# Substitutions in an antibody Fv against a DUF1659 protein

The target is a DUF1659 domain-containing protein from Schleiferilactobacillus.

Target sequence: MNKVWLSSSIAFTLENESYKDGELTRRFQNIAEDATPEDIQAVGNALKALHAGDVIADTILTTQSHIG

Starting Fv, numbered sequentially along each of its heavy (H:) and light (L:) chains: VH: EVQLVQSGAEVKKPGESLKISCKGSGYDFTYSSIGWVRQMPGKGLEWMGIIYMLGLDTRYSPSFQGQVTISADKSITTAYLQWSSLKASDTAMYYCARGTPGIRPALDHWGQGTLVTVSS VL: DIVMTQTPLSSPVTLGQPASISCRSSQSLLRTDGSTFLYWLQQRPGQPPRLLIYEVSKRFSGVPDRFSGSGAGTDFTLKISRVEAEDVGVYYCMQRNKLRFTFGGGTKVEIK

The two are predicted to dock like this:
């Protein structure tokens, strides 16, 4: 039985009083299979720097694989 | 299993500093948050603030902004709550709670609490 | 901040009978994506709080099915279909709609 990676994506939830409902989710497809927490943090920090007052409230890594 | 273990009870005098801890285990600490909740004797629950582990960002309740400091050390999976100068009105039970992994955090696992007594 | 108001303050209940706890928010908790982040906590005497219900009506792991949540907008209800001795404690509603958690004042459930 094999587990074969298909795809990964991330979603960052940014908090800022300027956003509708105080939050904005930014999603990224085609994330490398081997993305580390450090890699993900680096992306989040870059996104946060683009908008004054942003906080990274949540981050979701979604991975899909075939089982067969 | 998910566990949050807090530091032991404290007896302090007004004006003293204090730092209490909350150590998480049994889950990926990096993708989570830790919230701090105060419960004064015989009273309800009050959210004090939260730290998001990925960027170590903090957000405070307006009532506690400037009154306490929330921080964390990811290398030992521990969050902290700190006062620079305690008041008698800080006497309370303090809980840490994990924000759930996933889209919308809930406070799904709670520490055992740290009783802080501040008396003159 | 969104204010959460619970009623009743105290709910003495005969063993085996239902209990119903109400929570009202000062503004709608409905988000633009259709979700509602309304939670119920239980705090047994001498214990930390524990999560019972998340997202209005979803039972957390290990929570008995006698606990159910319902509601929408500004009005939410926690029901215990048949109160057991272990259900004694204080119940809190909690929301996290705009950047901050806020709690209701609590409802004490006790056996009469």
């Amino acid at each position: 039985m094999n587990k074969v990676w298909l795809s990964s994506s991330i979603a960052f939830t940014l908090e800022n009083e300027s956003y509708k409902d105080g939050e904005l989710t930014r999603r990224f497809q085609n994330i490398a299979e081997d993305a580390t927490p450090e890699d993900i943090q680096a992306v989040g920090n870059a996104l946060k720097a683009l908008h004054a007052g942003d906080v990274i409230a949540d981050t979701i890594l979604t991975t899909q694989s075939h089982i067969g | 299993e998910v566990q949050l273990v807090q530091s032991g009870a404290e007896v302090k005098k007004p004006g003293e500093s204090l730092k209490i801890s909350c150590k998480g285990s049994g889950y990926d600490f990096t993708y989570s948050s830790i919230g701090w909740v105060r419960q004064m004797p015989g009273k309800g629950l009050e959210w004090m603030g939260i730290i998001y582990m990925l960027g170590l960002d903090t957000r405070y309740s307006p009532s506690f902004q400037g009154q306490v400091t929330i921080s964390a050390d990811k290398s030992i999976t521990t969050a902290y709550l700190q006062w620079s100068s305690l008041k008698a009105s800080d006497t309370a039970m303090y809980y840490c709670a994990r924000g759930t992994p996933g889209i919308r955090p809930a406070l799904d696992h709670w520490g055992q609490g740290t009783l802080v007594t501040v008396s003159s | 901040d969104i204010v959460m108001t619970q009623t009743p303050l105290s709910s003495p209940v005969t063993l085996g009978q239902p209990a119903s706890i109400s929570c009202r928010s000062s503004q709608s908790l409905l988000r633009t994506d259709g979700s509602t982040f309304l939670y119920w906590l239980q705090q047994r005497p001498g214990q930390p709080p524990r999560l019972l219900i998340y997202e209005v009506s979803k039972r957390f792991s290990g929570v008995p099915d006698r606990f159910s949540g319902s509601g929408a907008g500004t009005d939410f209800t926690l029901k215990i279909s048949r109160v057991e001795a272990e259900d004694v404690g204080v119940y809190y509603c909690m929301q996290r709609n705009k950047l901050r958690f806020t709690f209701g004042g609590g409802t004490k459930v006790e056996i009469k």

All structures and binding outcomes here are computed, not measured.

## H:proline 105 to serine, L:phenylalanine 37 to leucine, L:leucine 99 to glycine

Following these substitutions, the Fv is predicted to bind more strongly than the starting design, and all three are kept. L:Leu99 lies against target Glu15, Asn16, Glu17 and Gly22, whereas glycine only grazes Glu15. Neighboring L:Lys98 now reaches target Gly22, perhaps because the loop has room to settle. H:Ser105 brushes target Ala57, and L:37 has no lasting contact before or after. No single substitution can take the credit.

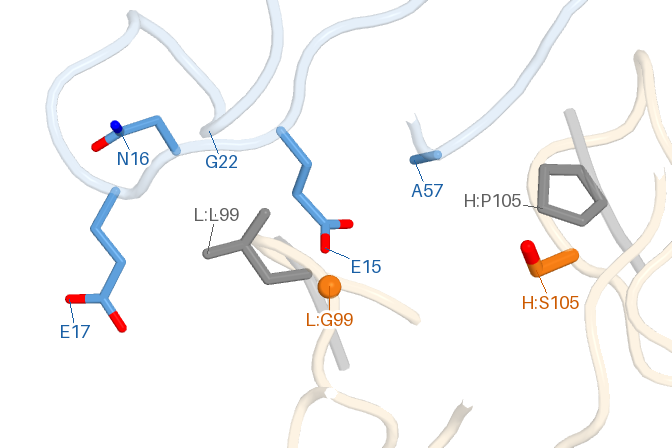
L:leucine 99 to glycine and H:proline 105 to serine, old side chains gray and new orange, with target Glu15, Asn16, Glu17, Gly22 and Ala57 in blue. These views use one predicted model apiece and draw its polar contacts as dashes; the text goes by what most predictions agree on, which may be fewer bonds.

## L:glycine 99 to lysine

It seems from the model that this mutant binds less strongly than the best design so far. It cannot be placed reliably on the target. A long side chain may crowd this part of CDR-L3, and glycine stays.

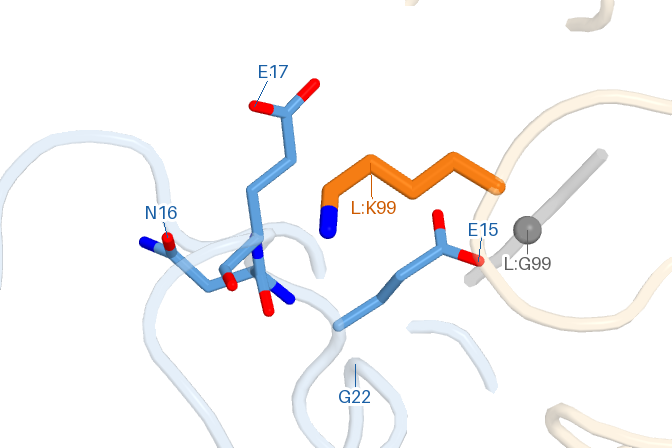
L:glycine 99 to lysine, near target Glu15, Asn16, Glu17 and Gly22.

## H:glycine 102 to glutamate

In silico, this substitution should raise affinity, and it is carried forward. The glycine backbone hydrogen-bonds to target Asp58, while glutamate has no steady partner. Elsewhere, H:Thr30 gains target Pro37, H:Asp57 gains Ile56, and H:Leu54 shifts from Ile56 to Thr59. The benefit may be indirect, since the glutamate's own contacts do not explain it.

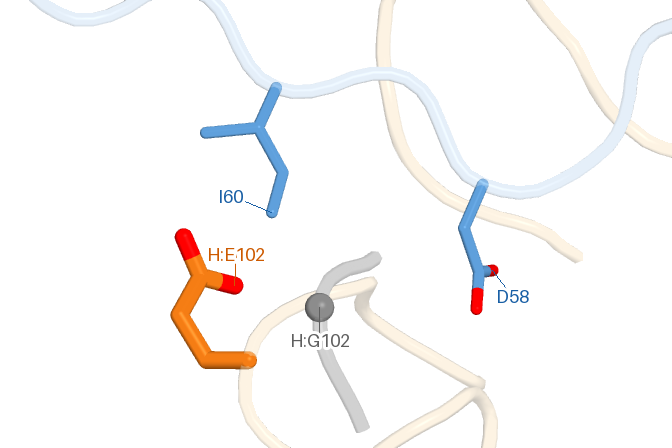
H:glycine 102 to glutamate, near target Asp58 and Ile60.

## H:proline 101 to asparagine, L:arginine 96 to lysine

Against the target, this mutant is predicted to perform far worse than the best design so far and is dropped. L:Arg96 forms salt bridges with target Glu15 and Asp58, but lysine, lacking the broad guanidinium group, holds only Glu15. H:Asn101 retains proline's contacts with target Asp58 and Ile60, though it may loosen CDR-H3.

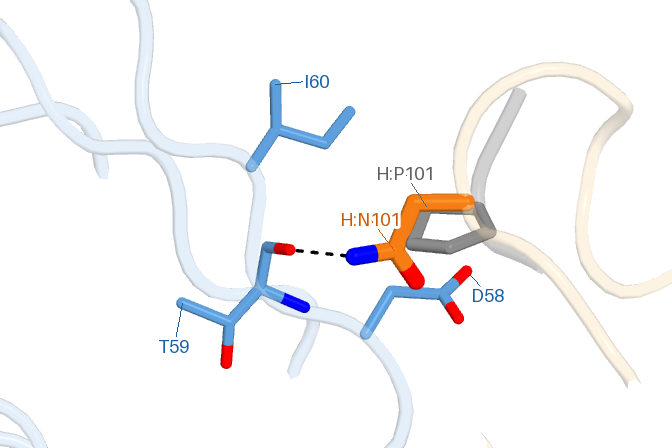
H:proline 101 to asparagine, beside target Asp58, Thr59 and Ile60.

## H:proline 101 to asparagine, L:threonine 32 to tyrosine

Following this pair, modelled binding is much weaker, so neither is kept. This time H:Asn101 loses target Ile60. L:Tyr32 preserves the backbone hydrogen bond to target Asp21 but loses the one from threonine's hydroxyl. L:Asp33 also comes close to that aspartate, where like charges may repel.

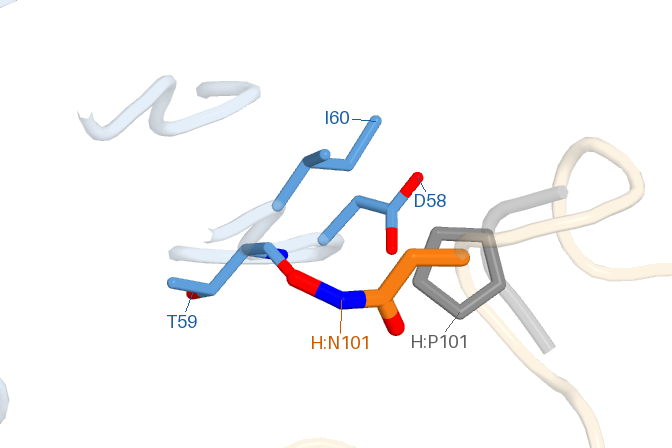
H:proline 101 to asparagine, with target Asp58, Thr59 and Ile60.

## H:tyrosine 31 to valine

The valine mutant seems, by computation, to bind far less strongly than the best design so far. H:Tyr31 rests against Thr59 on a target strand, while valine makes no lasting contact, and adjacent H:Thr30 loses target Pro37. This lone substitution suggests that the position needs reach. Tyrosine stays.

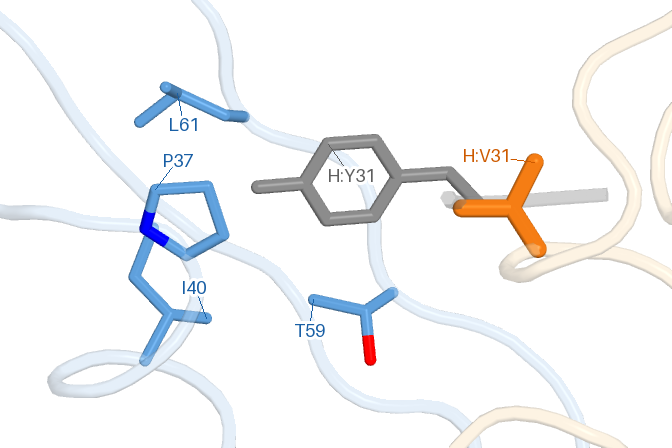
H:tyrosine 31 to valine, near target Pro37, Ile40, Thr59 and Leu61.

## H:tyrosine 31 to leucine, H:arginine 59 to tyrosine, H:arginine 104 to histidine

In silico, these substitutions should lower affinity sharply, and they are discarded. H:Leu31 keeps target Thr59 and adds Ile40. However, H:Tyr59 gives up the salt bridge to target Glu15, and H:His104 the one to Glu23. Removing positive charge opposite these acids plausibly outweighs the added hydrophobic contact.

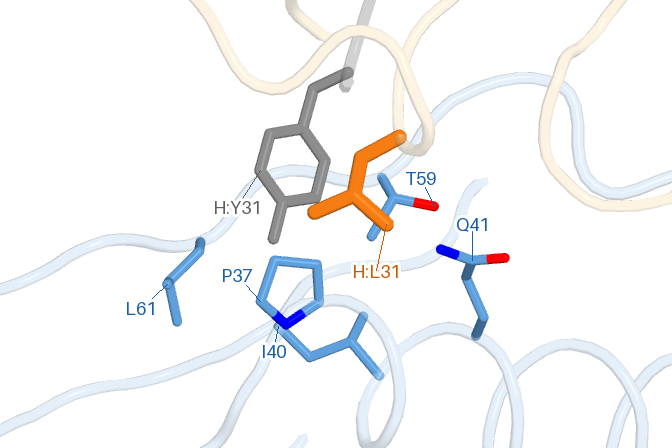
H:tyrosine 31 to leucine, near target Pro37, Ile40 and Thr59.

## H:tyrosine 52 to glycine, H:leucine 54 to aspartate

Against the target, this mutant fares far worse in prediction and is set aside. No reliable binding mode emerges, so only the old contacts offer clues. Glycine removes a side chain that hydrogen-bonds to target Glu15 and covers Val55, Ile56 and Ala57. Aspartate puts a charge where leucine nestles against target Gln41 and Thr59.

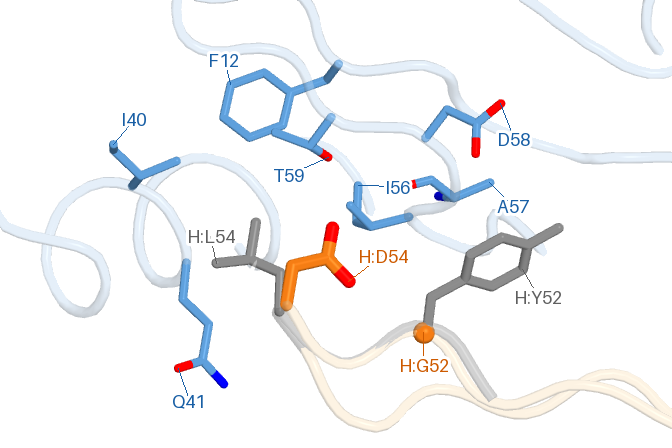
H:tyrosine 52 to glycine and H:leucine 54 to aspartate, laid onto the earlier pose near target Gln41, Ile56, Ala57 and Thr59.

## H:tyrosine 31 to phenylalanine, H:leucine 54 to isoleucine

Following these conservative substitutions, binding is expected to weaken, and neither is retained. H:Phe31 touches target Pro37 and Ile40 as well as Thr59, and H:Ile54 trades Thr59 for Ile56. Meanwhile H:Tyr52 no longer lies against target Glu15, nor H:Asp57 against Ile56. Local gains may come at the expense of the overall fit.

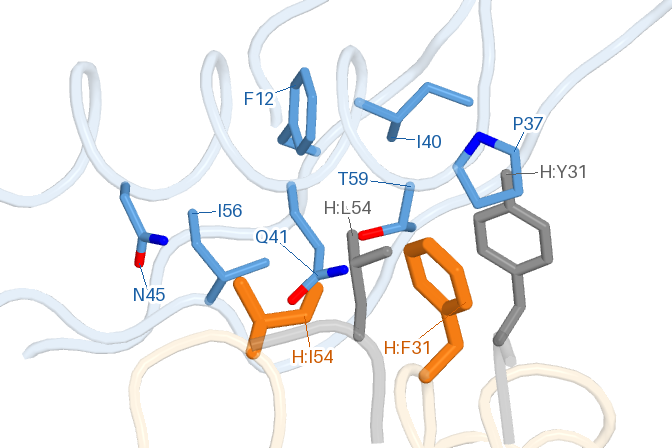
H:tyrosine 31 to phenylalanine and H:leucine 54 to isoleucine, with target Pro37, Ile40, Gln41, Ile56 and Thr59.

## H:proline 101 to isoleucine, L:arginine 31 to tyrosine, L:threonine 32 to arginine

It seems from the prediction that this mutant binds far less strongly than the best design so far, which stands. Its placement is uncertain. Possible costs include the salt bridge from L:Arg31 to target Glu23, the hydroxyl bond from L:Thr32 to target Asp21, and proline's rigidity.

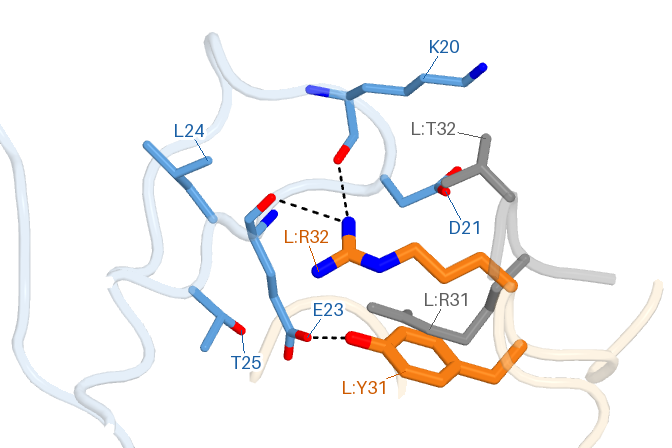
L:arginine 31 to tyrosine and L:threonine 32 to arginine, near target Lys20, Asp21 and Glu23.

## H:leucine 54 to phenylalanine, H:arginine 104 to leucine, H:serine 105 to tyrosine

In silico, this combination should lower affinity, so it is not kept. H:Phe54 adds contact with target Ile40 and Ile56, but H:Leu104 cannot pair with Glu23. H:Tyr105 swaps serine's hydrogen bond to target Asp58 for one to the Ala57 backbone. Extra bulk apparently fails to compensate for releasing those acids.

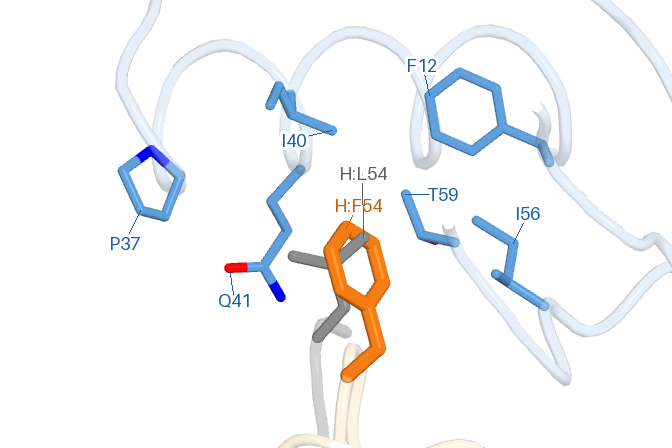
H:leucine 54 to phenylalanine, among target Ile40, Gln41, Ile56 and Thr59.

## H:serine 105 to lysine, L:arginine 96 to asparagine

Against the target, this mutant is computed to perform far worse and is dropped. L:Asn96 loses the salt bridges to target Glu15 and Asp58. H:Lys105 picks up Glu15 but forfeits serine's bond to Asp58. Relocating the positive charge thus appears to leave target Asp58 poorly served.

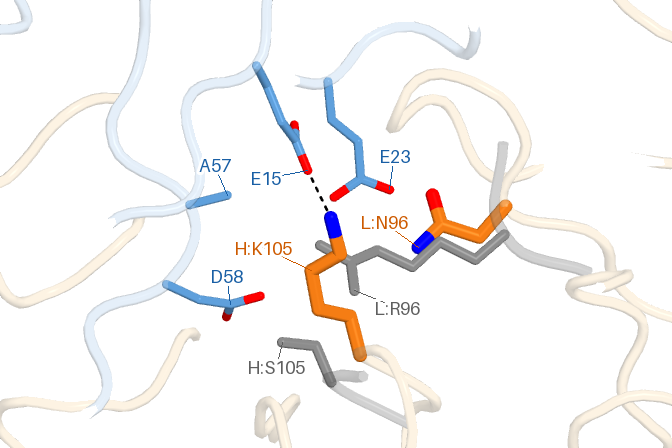
H:serine 105 to lysine and L:arginine 96 to asparagine, near target Glu15, Glu23, Ala57 and Asp58.

## L:threonine 32 to serine, L:arginine 100 to leucine

Following these substitutions, predicted binding is stronger, and both are carried forward. L:Ser32 preserves threonine's contact with target Lys20 and its backbone and side-chain hydrogen bonds to Asp21, so the methyl group looks dispensable. L:Leu100 loses a salt bridge to target Glu17 and finds no new partner. These contacts do not explain the gain.

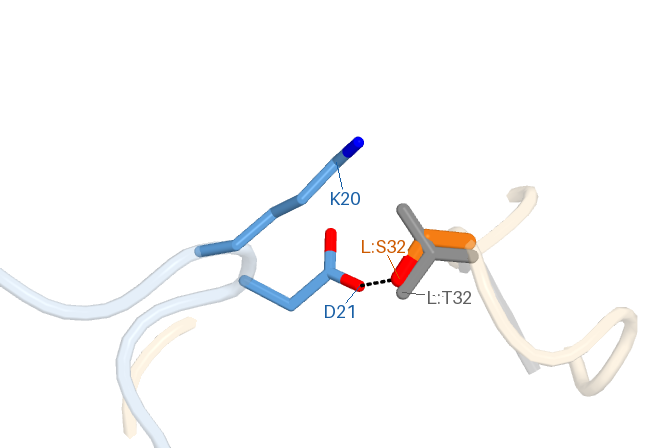
L:threonine 32 to serine, beside target Lys20 and Asp21.

## H:leucine 54 to isoleucine, H:aspartate 57 to arginine, L:serine 32 to glycine

This mutant seems, in the model, to bind far less strongly than the best design so far and is discarded. It yields no dependable complex. H:Asp57 pairs with Lys48 on a target helix, so arginine could turn attraction into repulsion. Glycine also removes the hydroxyl facing target Asp21, and isoleucine's share is unclear.

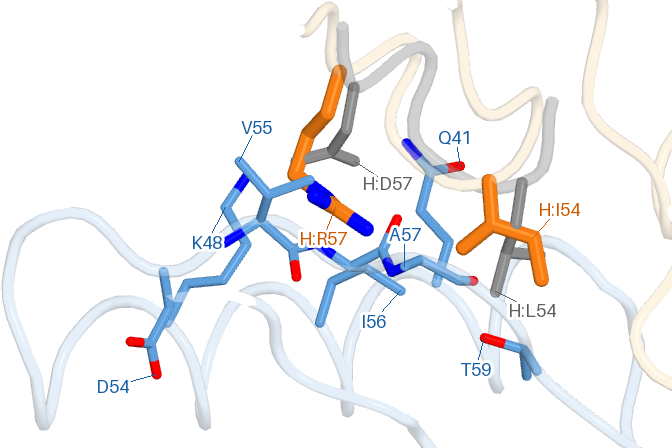
H:aspartate 57 to arginine and H:leucine 54 to isoleucine, laid onto the earlier pose near target Gln41, Lys48, Val55 and Ile56.

## H:aspartate 28 to serine, L:arginine 96 to lysine

In silico, this pair should greatly lower affinity, and neither is kept. H:28 has no steady contact in either form, while L:Lys96 again holds target Glu15 but misses Asp58. The lysine is the likelier cause, suggesting that arginine's shape matters along with its charge.

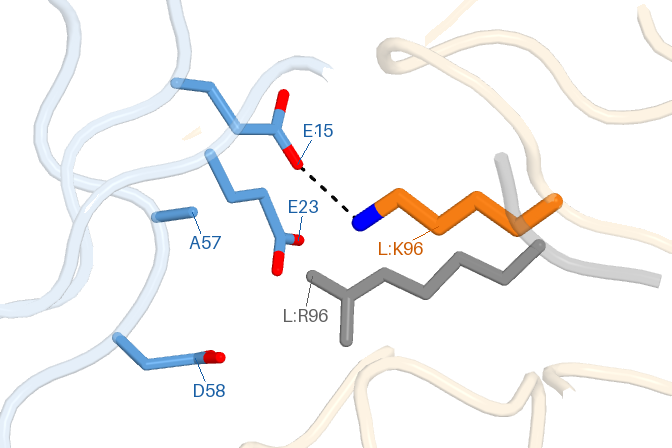
L:arginine 96 to lysine, near target Glu15 and Asp58.

## H:tyrosine 31 to isoleucine, H:proline 101 to asparagine, L:lysine 98 to arginine

Against the target, this mutant is predicted to do far worse and is set aside. H:Tyr31 by now spans target Ile40, Thr59 and Leu61, but isoleucine reaches only Thr59. H:Asn101 merely skims target Asp58 and Ile60. L:Arg98 adds a hydrogen bond to the backbone of target Glu17, apparently too little to compensate.

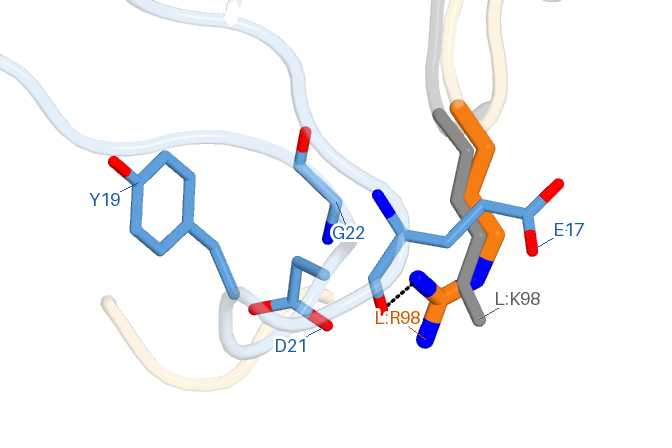
L:lysine 98 to arginine, near target Glu17, Tyr19, Asp21 and Gly22.

## H:arginine 59 to glutamate

It seems from the calculation that the glutamate mutant binds far less strongly than the best design so far. H:Arg59 forms a salt bridge with target Glu15 and leans on Val55. The mutant cannot be positioned with confidence, but repulsion from that glutamate is a reasonable inference. Arginine stays.

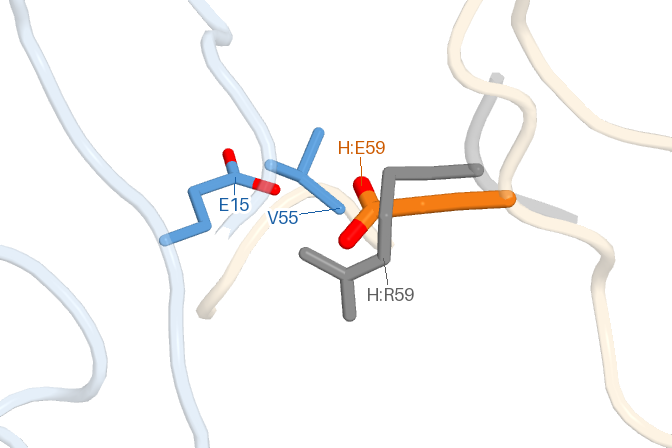
H:arginine 59 to glutamate, beside target Glu15 and Val55.

## The resulting design and what the predictions favor

The overall best design carries H:Glu102, H:Ser105, L:Ser32, L:Leu37, L:Gly99 and L:Leu100. It is predicted to bind far better than the start, with moderate confidence in the modelled interface.

Final sequence: VH: EVQLVQSGAEVKKPGESLKISCKGSGYDFTYSSIGWVRQMPGKGLEWMGIIYMLGLDTRYSPSFQGQVTISADKSITTAYLQWSSLKASDTAMYYCARGTPEIRSALDHWGQGTLVTVSS VL: DIVMTQTPLSSPVTLGQPASISCRSSQSLLRSDGSTLLYWLQQRPGQPPRLLIYEVSKRFSGVPDRFSGSGAGTDFTLKISRVEAEDVGVYYCMQRNKGLFTFGGGTKVEIK

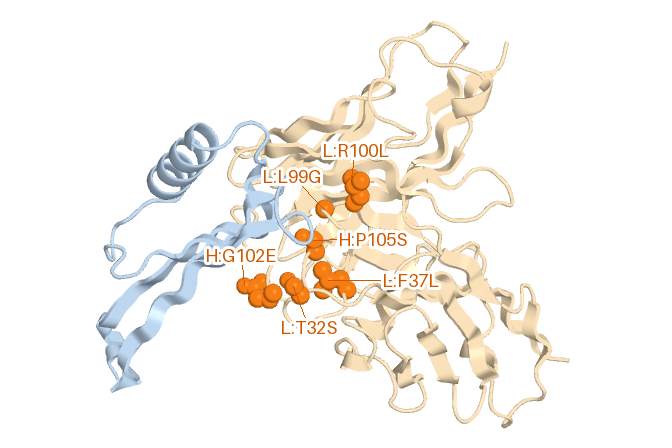
The final complex, target pale blue and binder pale orange, with side chains that differ from the start as orange spheres.

The predictions favor arginines facing the acids on the target's strands: H:Arg59 for Glu15, L:Arg96 for Glu15 and Asp58, and H:Arg104 and L:Arg31 for Glu23. Target Lys48 calls for the opposite charge, supplied by H:Asp57.

They also favor tyrosines at H:31 and H:52, leucine at H:54 and proline at H:101 to cover the target strand from Val55 to Leu61 and the nearby helix. Small hydroxyl side chains at L:32 and H:105 suit target Asp21 and Asp58, respectively. Glycine at L:99 and glutamate at H:102 are preferred despite little direct contact.

The clearest things to avoid, each tested alone, are an acid at H:59, valine at H:31 and lysine at L:99. Combined mutants argue more tentatively against replacing L:Arg96, H:Pro101 or H:Leu54, or reversing the charge at H:57.